Researcher: The target is a gamma-glutamyl-gamma-aminobutyrate hydrolase family protein from Bacillota, and the binder is a nanobody.

Target sequence: MTVRIGITCNRVGYENRLSLAYVRAVAAAGAAPLLLPVCRQKGLYRQMLKAVDALLLSGGGDLDAYHFGEEAAPTQGVVQPDRDSMELALVRAALQSKMPLLGICRGAQVLAVAAGGSLYQDLTGRAKVQHQQQAPRNYPIHSVSVSRASLLYRITGARSFRVNSFHHQAIRMPGDGMIVSAVAADGVIEAVELPGPGFALGVQWHPEWLAQDCRHAAAIFAAFSQAAECYRRRKRR

Starting nanobody: QLQLVESGGGLVQAGGSMRLSCAASRNIIDYFVGWHRQAPGKQRELVAKTLRDVTDYADSVKGRFTISRDNTKNTVYLQMNSLKVEDTAVYYCAARNMFGIPTYWGQGTQVTVSS

Co-folded model of the target and the binder:
Amino acid sequence: MTVRIGITCNRVGYENRLSLAYVRAVAAAGAAPLLLPVCRQKGLYRQMLKAVDALLLSGGGDLDAYHFGEEAAPTQGVVQPDRDSMELALVRAALQSKMPLLGICRGAQVLAVAAGGSLYQDLTGRAKVQHQQQAPRNYPIHSVSVSRASLLYRITGARSFRVNSFHHQAIRMPGDGMIVSAVAADGVIEAVELPGPGFALGVQWHPEWLAQDCRHAAAIFAAFSQAAECYRRRKRR
Amino acid sequence: QLQLVESGGGLVQAGGSMRLSCAASRNIIDYFVGWHRQAPGKQRELVAKTLRDVTDYADSVKGRFTISRDNTKNTVYLQMNSLKVEDTAVYYCAARNMFGIPTYWGQGTQVTVSS
């Protein structure tokens, strides 16, 4: 009775790519990872979601500022327009069906924007802690403070812990109805969620690189897998 | 336990200006604060919102209305310029701690734009 977690991919040239860290973290949580390739055919998105019990939005480049009503700043990095369009549509469909959602790094930003939020296009001159770390990917570089009212607190049991960081964009305004689950010491939003009985969580760090050695990261994937199981059981009724 | 008190409403001629104030009973730096309005027979709609230094507006008021805040006075303002008859409504201040669920509402202030 293995739940299926759909994981979105980067598109690099003519290839779909995904770091093995996501695959390992999902598998270690007892779920089957299914890669969701970038696909332009909007008519297929519902069928792709029917094949999975939860949606994991992976990290990547920048989300084009046009999606949150802004002109792109000169600091905008690599944008994948087909990936942006697909993931925003998938998130909106998943929110309607109350499918479990986990957004990681870029994926947290996609989750917020799909729900009506916006991003800082670049943190240069705004941030007071390092958010684009030079340390190895699996080394936690800065602290986050976690809201006691959050699903993230219920998952991790912790008010504070250290995380890795590889981003220059960040959530500026969370989506409609969202709460902020965690912030860095400089106030940068590090986690957002939709409150309620479902599972819709975005984290700005990379727990997939931490899950082997950090209990809070492993707990996120375990809770996500359990939410996928609950969703699968509701579908089969 | 956040209390919000709106003031500044009243009667104004079309094309005129008006400033609404929302005084909060405590520090609101970590709050979403928004102005909503409800015209007779219509649903309440968001007009403007702010979180920290970020502002956002409904399309119907963009360029005419400005939301601002003074965190030292725990007060949020709505400057309304180039007012139209369609802007006639009860205007409500709403605030929600960005970390939590409960939304707190003021009692509203009437804005009437006459031709």

Where is the site?

Modeller: It spans target strands carrying Y120, R172, M173, V180 and V183, and loops carrying S147, P174, D176, G187 and P195. All structures and outcomes here are computed, not measured. Numbering is sequential along each chain, with no antibody scheme, and each design is compared with the baseline, the best so far.

Researcher: In the binder's CDR2, R52 hydrogen-bonds to the backbone of target G187, and V54 rests against target R172 and M173. What does R52W+V54A do?

Modeller: The design is far less likely to bind, by the model, and has no reliable bound structure. Losing the arginine's hydrogen bond may be responsible, but this pair cannot separate the two changes.

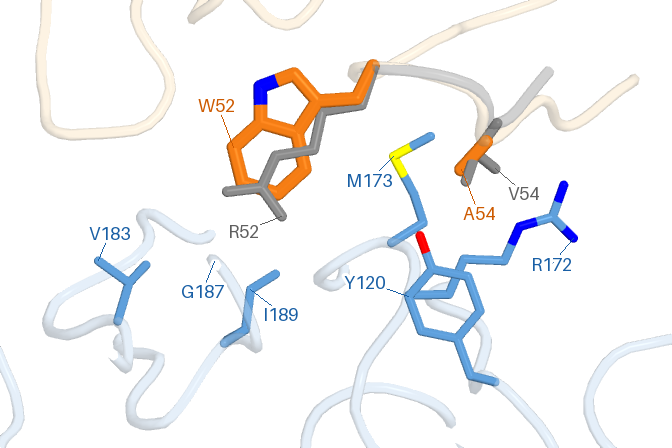
R52W+V54A near target R172, M173 and G187, with old side chains gray, new ones orange and target residues blue. These views use one predicted model apiece and draw its polar contacts as dashes; a bond that most other predictions lack is treated as absent in the text.

Researcher: What about R52L alone, replacing that same partner of target G187?

Modeller: It is expected to reduce affinity sharply, and the nanobody cannot be placed with confidence. Leucine's side chain cannot donate a hydrogen bond, which may be why.

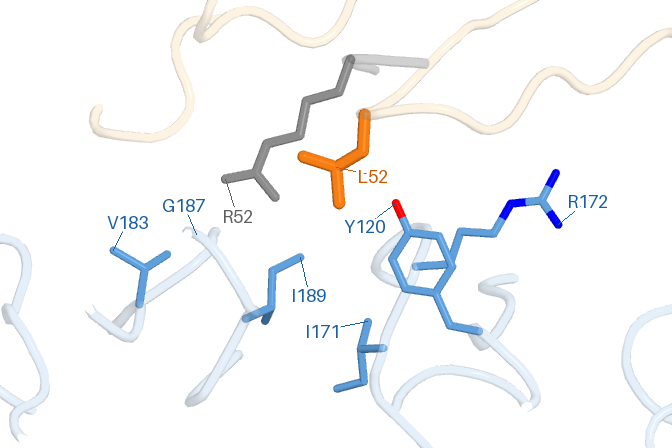
R52L laid onto the baseline pose, near target Y120, G187 and I189.

Researcher: And R52E, keeping a charged residue opposite target G187?

Modeller: By the model, binding is much less likely, with no dependable pose. Glutamate reverses the charge and offers acceptors where a backbone carbonyl presumably needs a donor.

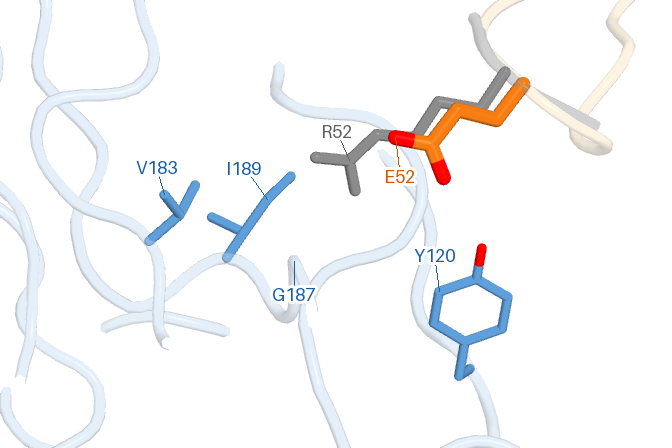
R52E overlaid on the baseline pose, beside target Y120, V183 and G187.

Researcher: R52G removes the side chain that reaches target G187. How does that fare?

Modeller: The modelled interface deteriorates severely, leaving no trustworthy arrangement. Since glycine adds no bulk, crowding alone is a poor explanation at this position; arginine itself seems to be needed.

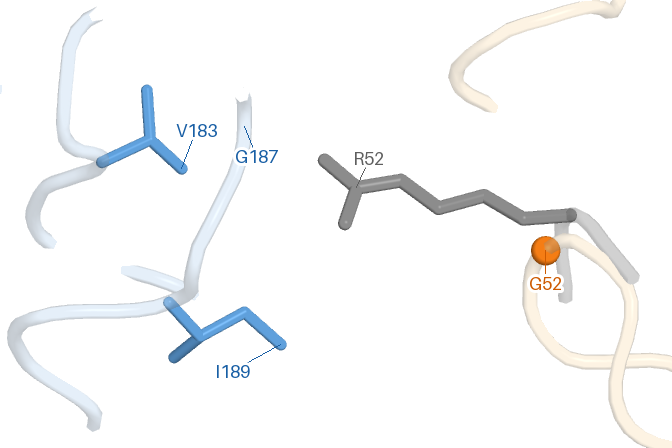
R52G placed on the baseline pose, with target V183, G187 and I189.

Researcher: Binder F32, in CDR1, lies against target M173 and P174. M98, in CDR3, touches target V180, and their backbones hydrogen-bond. What about F32I+M98L?

Modeller: That pair is expected to reduce affinity. Both new residues keep those contacts, while binder D53 loses its hydrogen bond to target Y120. A small shift in seating could be the cause, though this design alone cannot assign it to either change.

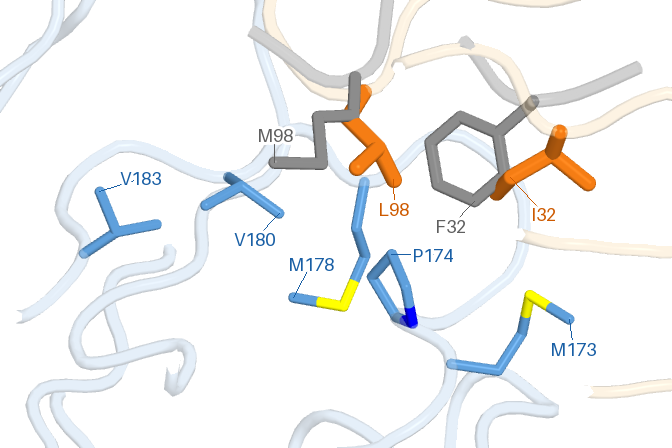
F32I+M98L with target M173, P174 and V180.

Researcher: And F32I alone, replacing the ring against target M173 and P174?

Modeller: The modelled interface improves, and this becomes the baseline. I32 only grazes target P174, so the contacts don't explain the gain. The comparison does point to M98L as the liability in the previous pair.

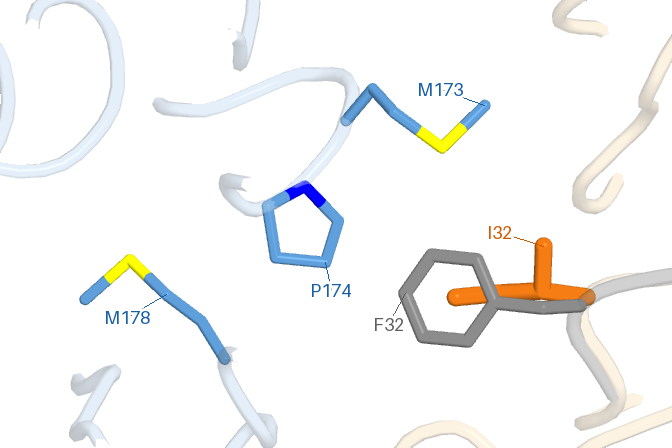
F32I beside target M173, P174 and M178.

Researcher: Binder I29 has no consistent target contact, while M98 holds target V180. What does I29K+M98L give?

Modeller: A design less likely to bind, by the model. K29 also finds no steady partner. L98 keeps both interactions with target V180 and adds P174, while binder I32 regains target M173. Extra contacts need not mean a better design. M98L is again suspect, though K29 may contribute.

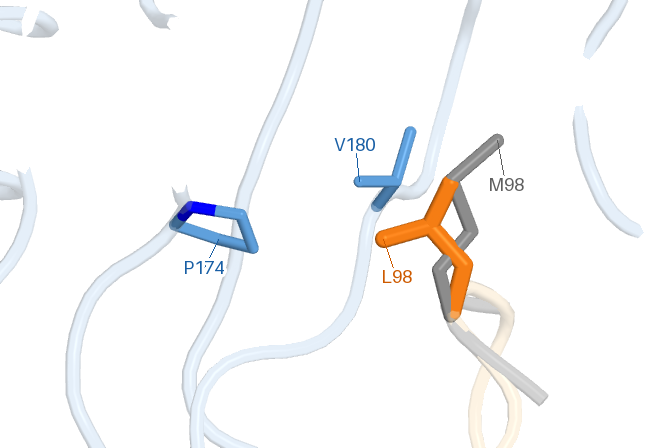
M98L with target P174 and V180.

Researcher: Take R52Y+F99L. Binder R52 bonds to target G187, and F99, in CDR3, sits against target S147, V180 and V183.

Modeller: Expected affinity falls steeply, and no credible pose emerges. Losing arginine could be enough, judging by the single changes there, so the effect of L99 remains unknown.

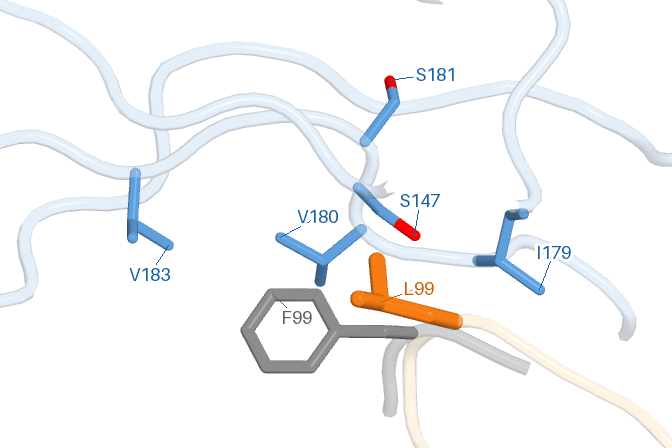
F99L laid onto the baseline pose, near target S147, V180 and V183.

Researcher: Binder G100 just brushes target I179. What happens with G100L?

Modeller: It is expected to enhance affinity, and joins F32I in the baseline. L100 lightly touches target A149 and I179, while binder D53 loses a salt bridge that the previous baseline makes with target R126. Leucine may cover a little nonpolar surface, although such light contact is thin evidence.

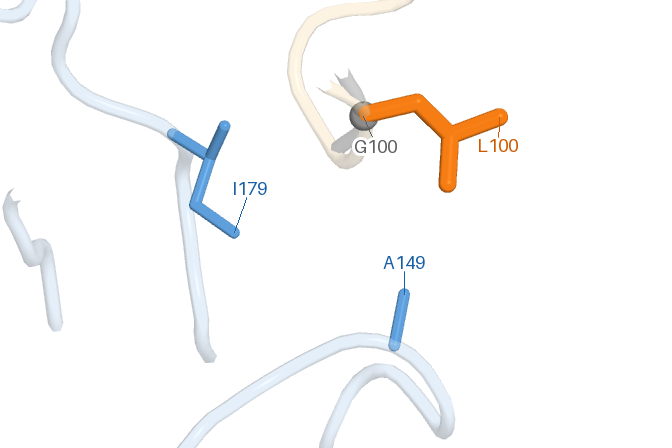
G100L beside target A149 and I179.

Researcher: How about M98V, where methionine has both packing and a backbone bond with target V180?

Modeller: Here the modelled interface deteriorates. V98 keeps both interactions, and binder D53 regains its salt bridge to target R126, so the contacts offer no clear explanation. Perhaps the smaller valine fills the space less well.

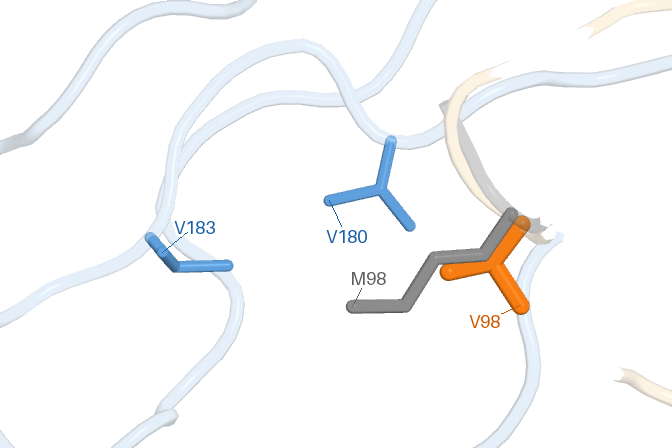
M98V with target V180 and V183.

Researcher: Binder F99 covers target S147, V180 and V183, and L100 skims target A149 and I179. What follows from F99E+L100Q?

Modeller: Binding becomes far less likely, by the model, with no reliable placement. Putting a charge against two valines is plausibly costly, but the glutamine may share the blame.

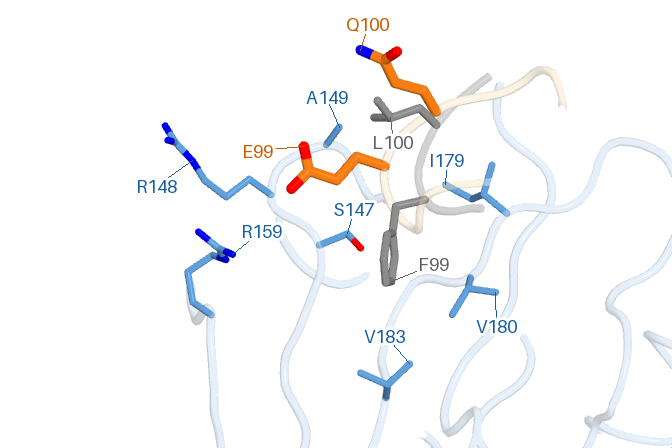
F99E+L100Q near target S147, A149, I179, V180 and V183.

Researcher: And L100W alone, at that light contact with target A149 and I179?

Modeller: The modelled interface deteriorates greatly. W100 presses against target A149 but no longer touches I179. The large, rigid ring may fit poorly where leucine is accommodated.

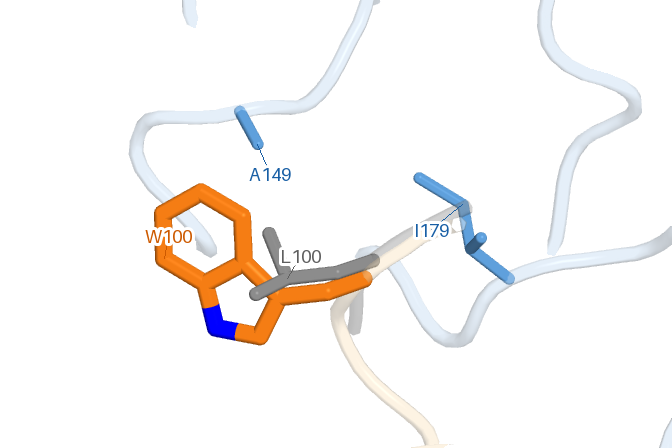
L100W with target A149 and I179.

Researcher: In this baseline, binder V54 contacts target Y120 and R172, and I101 rests on target P195. What does V54A+I101T do?

Modeller: The design is more likely to bind, by the model, so both changes enter the baseline. A54 keeps only target R172, T101 stays on P195, and the salt bridge from binder D53 to target R126 returns. Smaller side chains may let the loops settle better, but neither change can be credited alone.

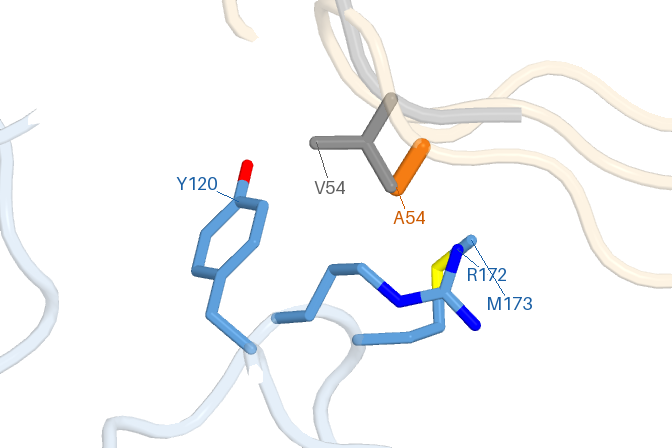
V54A near target Y120, R172 and M173.

Researcher: What about M98I, at the position that packs and pairs backbones with target V180?

Modeller: Expected affinity is essentially unchanged, and the baseline keeps methionine. I98 preserves both interactions, and binder I32 picks up target M173. With leucine and valine faring worse on earlier baselines, precise size and shape seem to matter here.

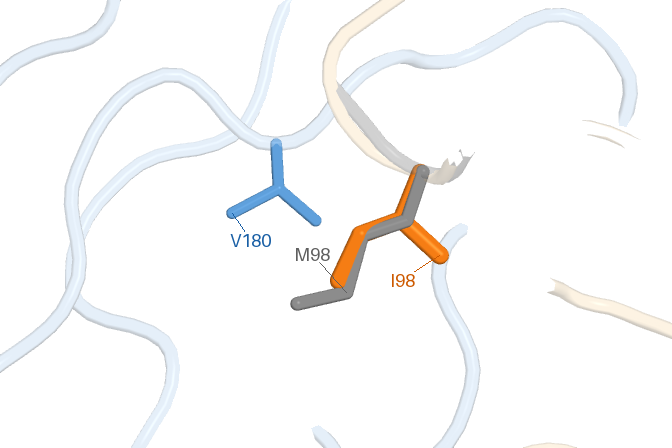
M98I beside target V180.

Researcher: Binder K49 lies along target M173 and forms a salt bridge with target D176. How does K49A fare?

Modeller: It is expected to reduce affinity, so lysine stays. A49 scarcely reaches target M173, and the salt bridge is gone. Lysine probably contributes through both its charge and its long hydrocarbon stem.

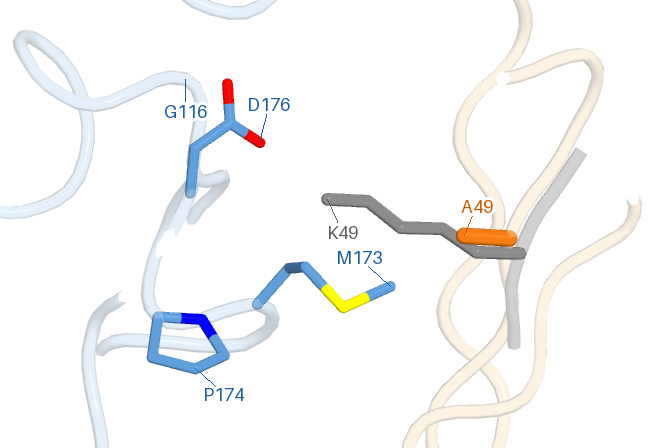
K49A with target M173, P174 and D176.

Researcher: Which design is best overall?

Modeller: The one carrying F32I+V54A+G100L+I101T. By the model, it is far more likely to bind than the start, and its interface is predicted with confidence.

Its sequence: QLQLVESGGGLVQAGGSMRLSCAASRNIIDYIVGWHRQAPGKQRELVAKTLRDATDYADSVKGRFTISRDNTKNTVYLQMNSLKVEDTAVYYCAARNMFLTPTYWGQGTQVTVSS

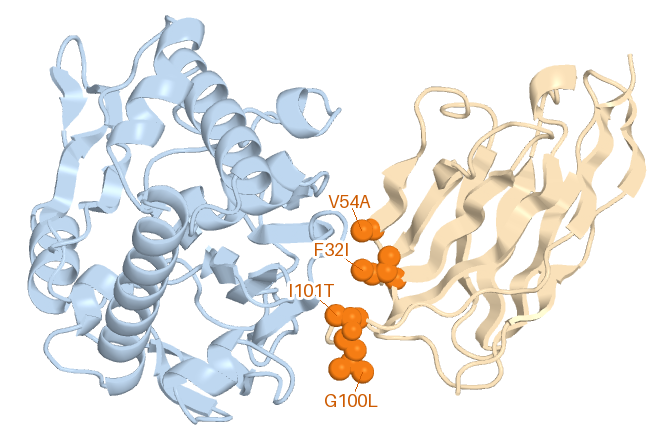
The whole final complex, target pale blue and binder pale orange, with the side chains of F32I+V54A+G100L+I101T as orange spheres.

Researcher: What does this target want from a binder?

Modeller: In CDR2, the predictions favor specific polar partners. Foremost is R52, bonding to the backbone of target G187, then K49, pairing with target D176. Binder D53 meets target Y120 and R126, T55 and D56 engage target R172, and L51 lies on target M173, though no design changes those positions.

In CDR3, they favor backbone pairing and nonpolar packing around target V180: methionine or isoleucine at binder position 98, and a medium-sized leucine at 100. F99 covers the target's valines and R96 bonds to the backbone of target M178, though neither is tested alone. Elsewhere in the binder, they favor smaller side chains: isoleucine over phenylalanine at 32, and A54 together with T101.

They argue against replacing R52, trimming K49 to alanine, putting leucine or valine at 98, placing tryptophan at 100, or making 99 and 100 polar together.